User: The target is 2,3-bisphosphoglycerate-dependent phosphoglycerate mutase from Brevibacillus, and the starting design is a 63-residue minibinder.

Target: MLTHIYMVRHAESPFTLNAEETRELSRKGWKDAERIAEILQREGVDAFVSSSYKRAIQTIEIAAKRLGKSIVIDSRFRERDLARHDHFFEDMEQAVERAFSDPAFSYPGGESNAVAGVRGVKALEELLAAYRGKKVAVGTHGNIMTIIMNRFDSAYDFQFWRKTTKPDLYRLTFAENDLREVVRLWEE

Starting design: MNKKEIMLTYITLWQQKNDLEIFADKHGLSKDKDIKEAIKSYSDILKEMKKKYKKPLSFLKFD

In silico complex, binder last:
């Protein structure tokens, strides 16, 4: 019996100071959310779960409405917190690379990839148990998505994260807790 | 410009562009010549900033 998890990295959302949890999709982000909905409808998604962050919810909201489903909030799918909010990085990409190269490392006030992985993987495994044989869409973020996938296959690393887009969509196929296949369903 | 100024300038222009796009859609003005020209000007500036200031603007990928 196969369970399908659709990992949805949220669509474009303009940065807004002090509004990380509430900042909404851009116009382009909403147009891309319509495309996400078309894909998830064709896949026949049974259930919707999301990070509590508005942009992640909005990215799958059109699909959920079209399929007549509510979205369950699970904050364990929120983005990996890289550092204290006011921490300045000279090169953010290099900082992210450092976080992936040593899963135990964390910047001041942030969480390590290992810590984020514990919460994210636990949330995913609970979905696999609750939705055996079903198709579940998960609204989430780029780093936490990669961290969760890395637990099942080390190929999902910093370089994978660099290649993902906003939005992005991956169908993960599980037999019980064993990841059997990953298919990218999003095209720019 | 220092890195903070670059980041704040980019974020501000991006938000202004997005607000204008949403305004235009809401009022049926997406094909208005002056509005299209303003949106293009924001887009061009943002594109040039991303080319010129890759490191200060690397935070755009973090999300």
């Amino acid at each position: 019996m196969l369970t399908h998890i659709y990992m949805v990295r949220h669509a474009e959302s303009p940065f807004t100071l002090n509004a990380e949890e509430t900042r909404e999709l851009s116009r382009k982000g909403w147009k891309d959310a319509e495309r996400i909905a078309e894909i998830l409808q064709r896949e026949g998604v049974d259930a919707f779960v999301s990070s509590s962050y508005k942009r992640a919810i909005q990215t799958i909201e059109i699909a959920a409405k079209r399929l007549g489903k509510s979205i369950v909030i699970d904050s364990r799918f929120r983005e990996r917190d890289l550092a204290r909010h006011d921490h300045f990085f000279e090169d953010m990409e290099q900082a992210v690379e450092r976080a992936f190269s040593d899963p135990a490392f964390s910047y001041p006030g942030g969480e390590s990839n290992a810590v984020a992985g514990v919460r994210g993987v636990k949330a995913l495994e609970e979905l696999l148990a609750a939705y055996r044989g079903k198709k579940v869409a998960v609204g989430t973020h780029g780093n936490i998505m990669t961290i969760i996938m890395n637990r099942f296959d080390s190929a999902y690393d910093f370089q994978f994260w660099r290649k993902t887009t906003k939005p992005d969509l991956y169908r993960l196929t599980f037999a019980e807790n064993d990841l059997r296949e990953v298919v990218r369903l999003w095209e720019e | 410009m220092n890195k903070k100024e670059i980041m704040l300038t980019y974020i501000t222009l991006w938000q202004q562009k997005n607000d204008l796009e949403i305004f235009a859609d809401k009022h049926g003005l997406s094909k208005d010549k002056d509005i299209k020209e303003a949106i293009k000007s924001y887009s061009d500036i943002l594109k040039e900033m991303k080319k010129k200031y890759k490191k200060p603007l690397s935070f755009l990928k973090f999300d």

How does it sit?

Reply: Its first helix runs along the target's Phe88, Phe15, Pro14 and Arg27. Its C-terminal loop sets Phe59 against target Phe15 and Met92, Phe62 against Leu82, Met92 and Val96, and Asp63 among Arg23, Arg55 and Lys166. All structures and outcomes here are computed rather than measured, so real binding may differ.

User: What do K3H, K55R and S58V do together?

Reply: Computed binding drops sharply, and the model cannot place the binder reliably. In the parent, the best design so far, Lys3 forms a salt bridge with target Glu90, Lys55 touches Asp91, and Ser58 hydrogen-bonds to the Met92 backbone. Valine lacks that hydroxyl, but any of the three mutations could be responsible.

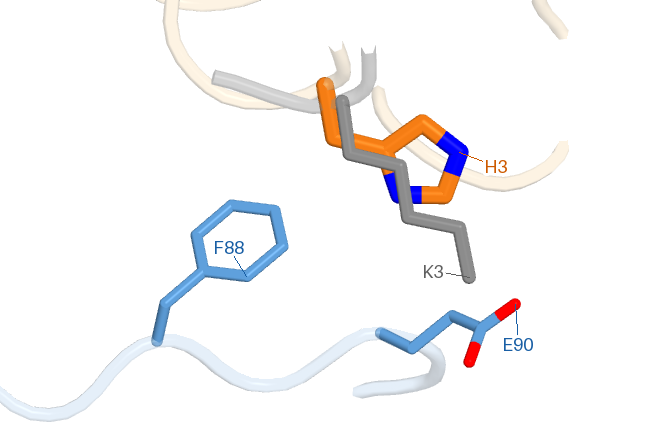
K3H near target Phe88 and Glu90, with the old side chain gray, the new one orange and target residues blue. Dashes in these pictures mark polar contacts in a single prediction; the text counts only contacts that most of the models share.

User: And F59A?

Reply: It is predicted to be very harmful, leaving no dependable pose. Alanine probably cannot cover the hydrophobic surface that the ring occupies between target Phe15 and Met92.

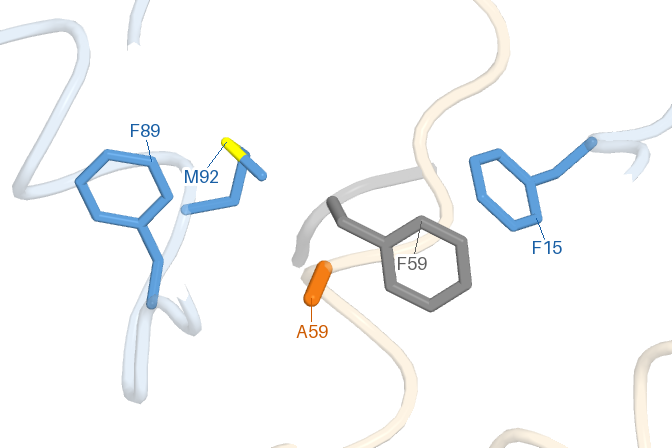
F59A beside target Phe15, Phe89 and Met92.

User: What about E21Q with F59L?

Reply: This candidate ranks far lower, with its placement uncertain. Gln21 removes a negative charge beside target Arg27. Leucine stays hydrophobic but may fit Phe15 and Met92 less well than a flat ring, though the two effects cannot be separated.

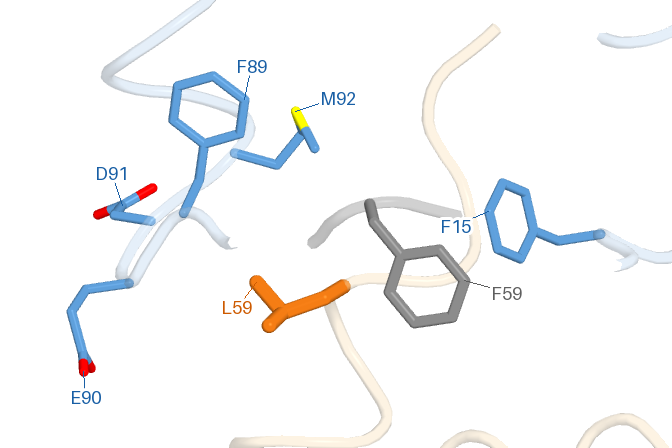
F59L with target Phe15, Asp91 and Met92.

User: K3F alone?

Reply: The design is much less likely to bind, by the model, and has no settled position. Lys3 lies against target Phe88 and pairs with Glu90. Phenylalanine cannot make that salt bridge, but whether charge or shape matters is unclear.

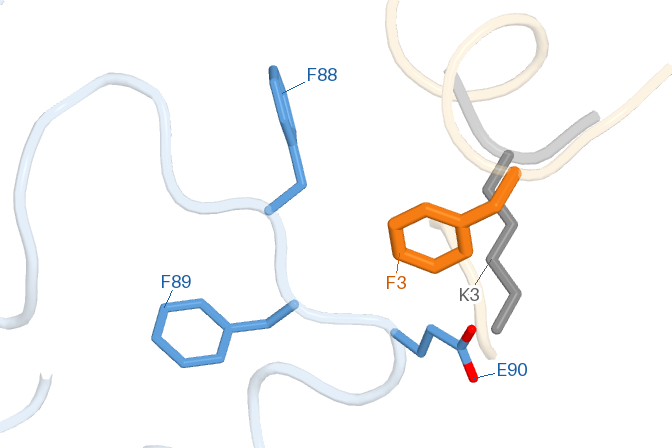
K3F near target Phe88, Phe89 and Glu90.

User: How do E21G and K61R fare?

Reply: They are predicted to diminish binding. Gly21 hardly reaches target Arg27, and glycine tends to loosen helices. Arg61 loses lysine's contacts with target Arg9, Glu93 and Trp161 and sits near Arg162, where like charges may repel.

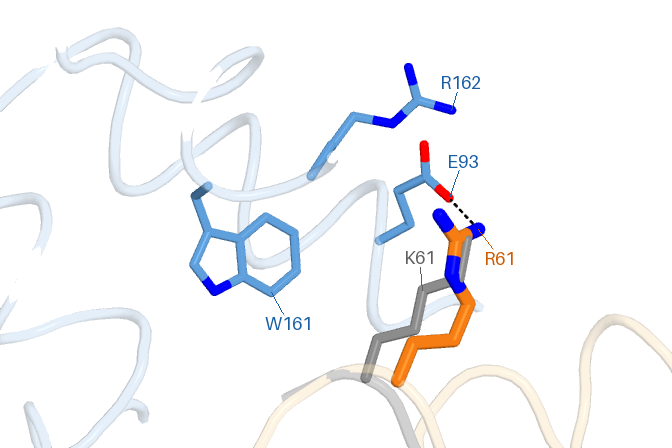
K61R among target Glu93, Trp161 and Arg162.

User: N18D with F62Y?

Reply: Computed binding goes up, and this becomes the parent. Tyr62 keeps the hydrophobic contacts with target Leu82, Met92 and Val96, adds Glu79 and Trp161, and hydrogen-bonds to the Arg80 backbone. Asp18 loses target Pro14 but retains Ser26 and the bond to Arg27's backbone. Tyrosine plausibly suits a greasy pocket with a polar edge, although Asp18 may share the credit.

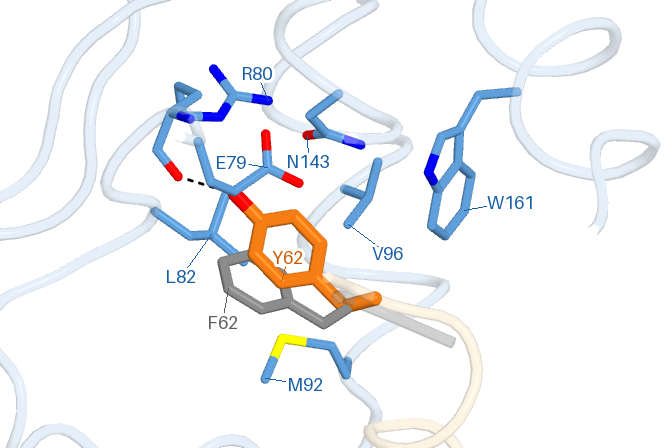
F62Y with target Glu79, Arg80, Leu82, Met92 and Val96.

User: What happens with Q15Y and D18T?

Reply: The pair is predicted to be very harmful, and no reliable complex emerges. Gln15 only grazes target Thr16 in this parent, while Asp18 bonds to Arg27's backbone. Branched threonine may disturb that bond, or tyrosine may crowd the surface.

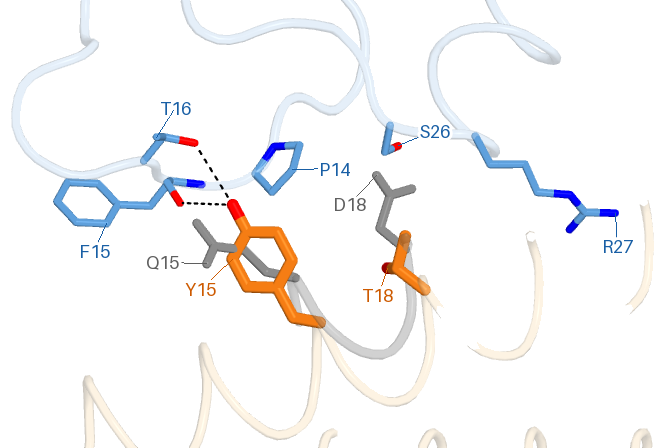
Q15Y and D18T near target Thr16, Ser26 and Arg27.

User: And D63G?

Reply: It is predicted to boost binding and is carried forward. Asp63 has salt bridges with target Arg23 and Arg55 but lies near the like-charged Glu20. Gly63 gives up those bridges, keeps a backbone hydrogen bond to Arg9, and adds others to Glu79 and Gly142. Removing the side chain probably relieves repulsion and lets the chain's end settle better.

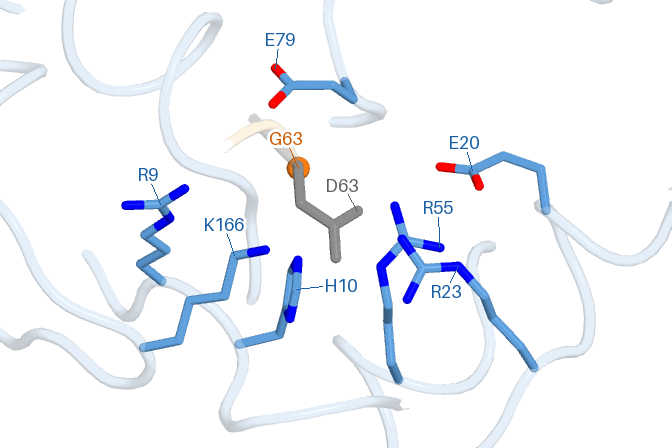
D63G among target Arg9, Glu20, Arg23, Arg55 and Glu79.

User: K61Y plus Y62M?

Reply: Computed binding falls steeply, with no trustworthy pose. In this parent, Lys61 rests against target Trp161 and bonds to the backbones of Arg162 and Thr164, which tyrosine may be unable to do. Methionine cannot supply Tyr62's ring or its hydroxyl bonds to target Arg80 and Asn143.

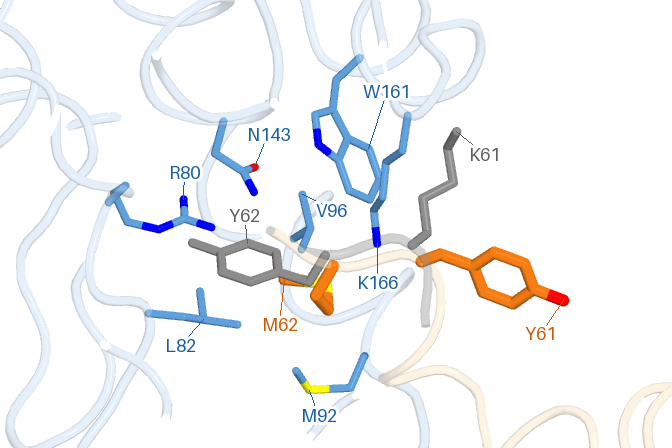
Y62M and K61Y with target Arg80, Met92, Asn143 and Trp161.

User: What about K3Y, D25P and L60I?

Reply: The candidate ranks far lower. Tyr3 touches target Phe88 and Glu90 but loses Phe89. Pro25 forfeits the salt bridge to target Arg27 and may distort the helix. Ile60 keeps its backbone bond to target Lys166, yet the binder's Tyr62 loses Glu79 and Asn143, so the damage may be spread out.

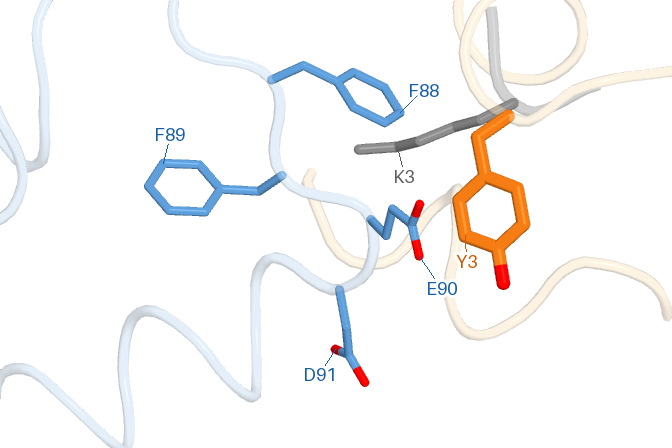
K3Y beside target Phe88, Phe89 and Glu90.

User: K3R, W14E and L60E?

Reply: By the model, this one is far less likely to bind, and its position is unresolved. Arg3 preserves the charge near target Glu90. Glu14, however, replaces a ring lying on target Glu12, Ser13 and Pro14, and Glu60 adds another acid nearby. Repulsion from Glu12 is one possible cause.

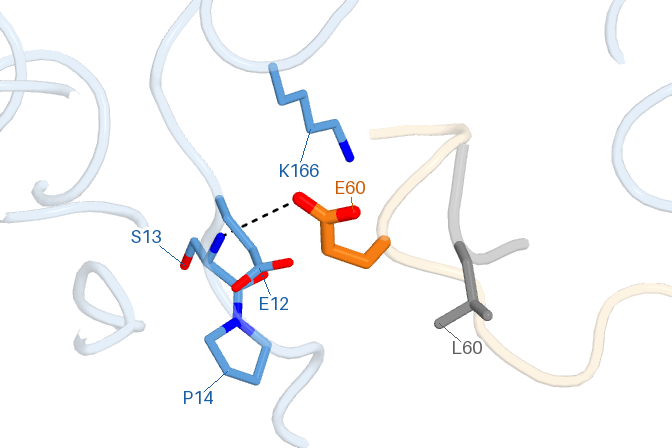
L60E near target Glu12, Pro14 and Lys166.

User: How about K3P with K4R?

Reply: They are predicted to be helpful, and both pass to the new parent. Pro3 touches target Phe88 and Glu90 without lysine's bond to Phe89, while Arg4 meets Phe88 as Lys4 does. The contacts don't explain the gain, though proline often suits a helix's first turn. Position 3 evidently can do without a positive charge here.

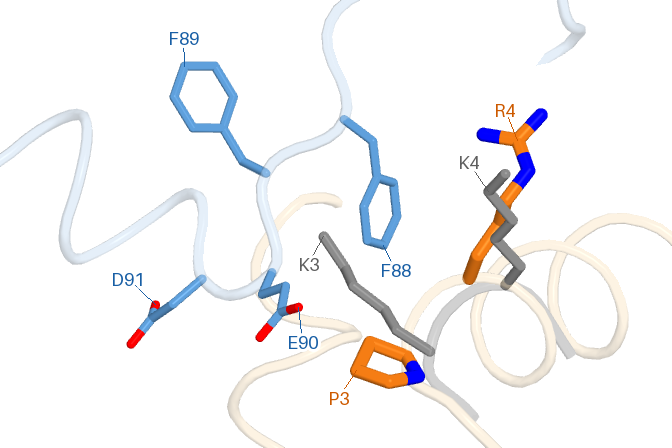
K3P and K4R with target Phe88, Phe89 and Glu90.

User: P3I and L60W?

Reply: Computed binding goes down a long way. Ile3 keeps target Glu90 but loses Phe88. Trp60 gains target Pro14, while the binder's Ser58 loses contact with Glu93 and Tyr62 loses its hydrogen bond to Asn143. The larger ring may be shifting the loop.

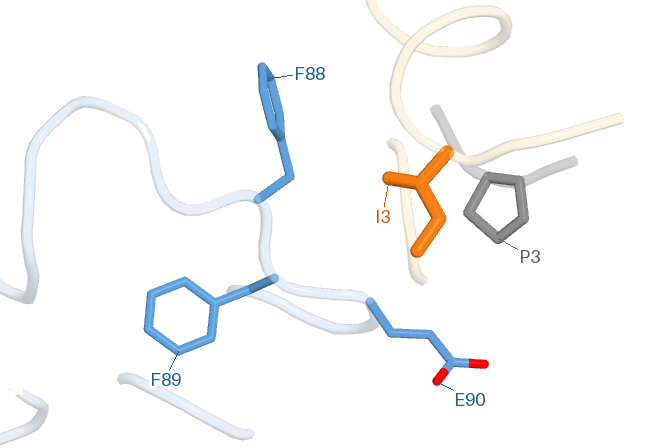
P3I near target Phe88, Phe89 and Glu90.

User: M7S with Y62S?

Reply: These are predicted to diminish binding greatly. Ser7 scarcely reaches target Phe88, which Met7 lies against. Ser62 retains only a backbone bond to target Lys166, and the binder's Gly63 trades Arg9 and Gly142 for His10 and Arg55. Both serines seem too small for these hydrophobic sites.

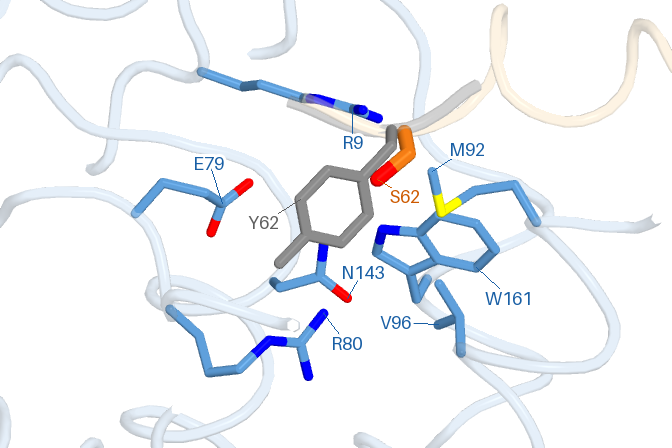
Y62S with target Glu79, Arg80, Met92, Val96 and Asn143.

User: And F59Y with Y62Q?

Reply: This ranks far below the parent. Tyr59 preserves the contacts with target Phe15 and Met92. Gln62 keeps only Met92 and the Lys166 backbone bond, so the poorly filled pocket is the likelier cause.

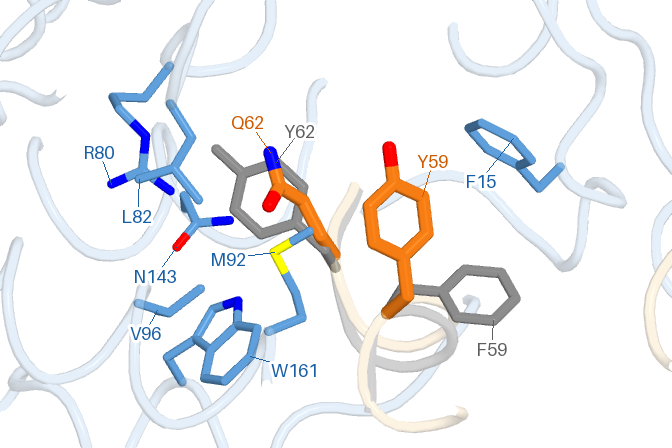
Y62Q and F59Y among target Phe15, Leu82, Met92 and Val96.

User: What do E21D and S58G do?

Reply: They are predicted to be very harmful, and the model finds no convincing placement. Asp21 has less reach toward target Arg27. Gly58 removes a hydroxyl from a residue that hydrogen-bonds to target Asp91 and the backbones of Met92 and Glu93, and it may also slacken the loop.

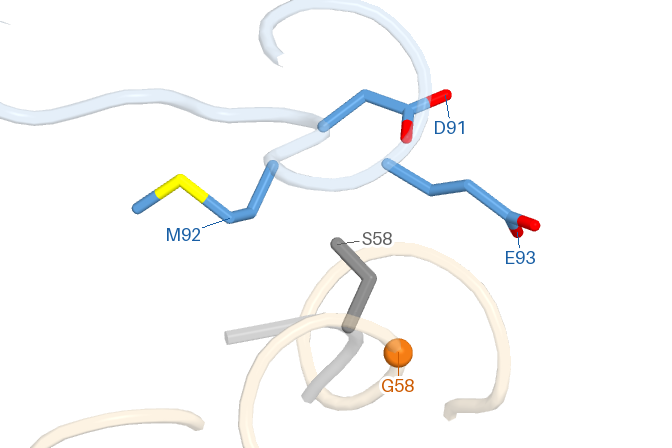
S58G beside target Asp91, Met92 and Glu93.

User: W14F, Q15A and D34S?

Reply: The design is more likely to bind, by the model, and all three are kept. Phe14 still covers target Glu12 and Pro14 but loses Ser13. Ala15 drops glutamine's faint contacts with target Pro14 and Thr16, and position 34 has no steady target contact before or after. No added contact explains the improvement, and no single mutation can be credited.

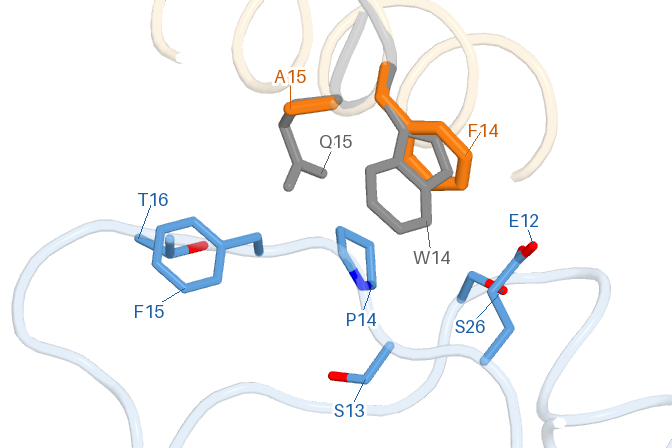
W14F and Q15A near target Glu12, Ser13, Pro14 and Thr16.

User: Which design is best overall?

Reply: The one combining K3P, K4R, W14F, Q15A, N18D, D34S, F62Y and D63G. It ranks far higher than the start, with a confidently predicted interface.

Final design: MNPREIMLTYITLFAQKDDLEIFADKHGLSKDKSIKEAIKSYSDILKEMKKKYKKPLSFLKYG

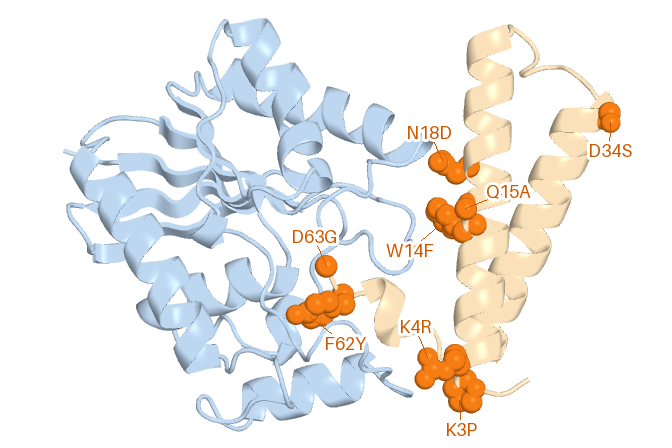
The final complex, with the target pale blue, the binder pale orange and side chains that differ from the start as orange spheres.

User: What does this target want from a binder?

Reply: The predictions favor a closely fitted C-terminal loop. That means phenylalanine at 59 against target Phe15 and Met92, tyrosine at 62 filling the Leu82, Met92 and Val96 pocket while bonding to Arg80 and Asn143, and glycine at 63 for backbone bonds. The binder's Ser58, Leu60 and Lys61 appear worth keeping.

Along the helix, they favor Pro3, Arg4 and Met7 against target Phe88, an aromatic ring at 14 over target Pro14, and acids at 18, 21 and 25 near target Arg27. Avoid alanine at 59 and phenylalanine at 3, each predicted to be very harmful alone. Non-aromatic residues at 62, glutamate at 14 or 60, and proline at 25 also look unfavorable, though that evidence comes only from combined mutations.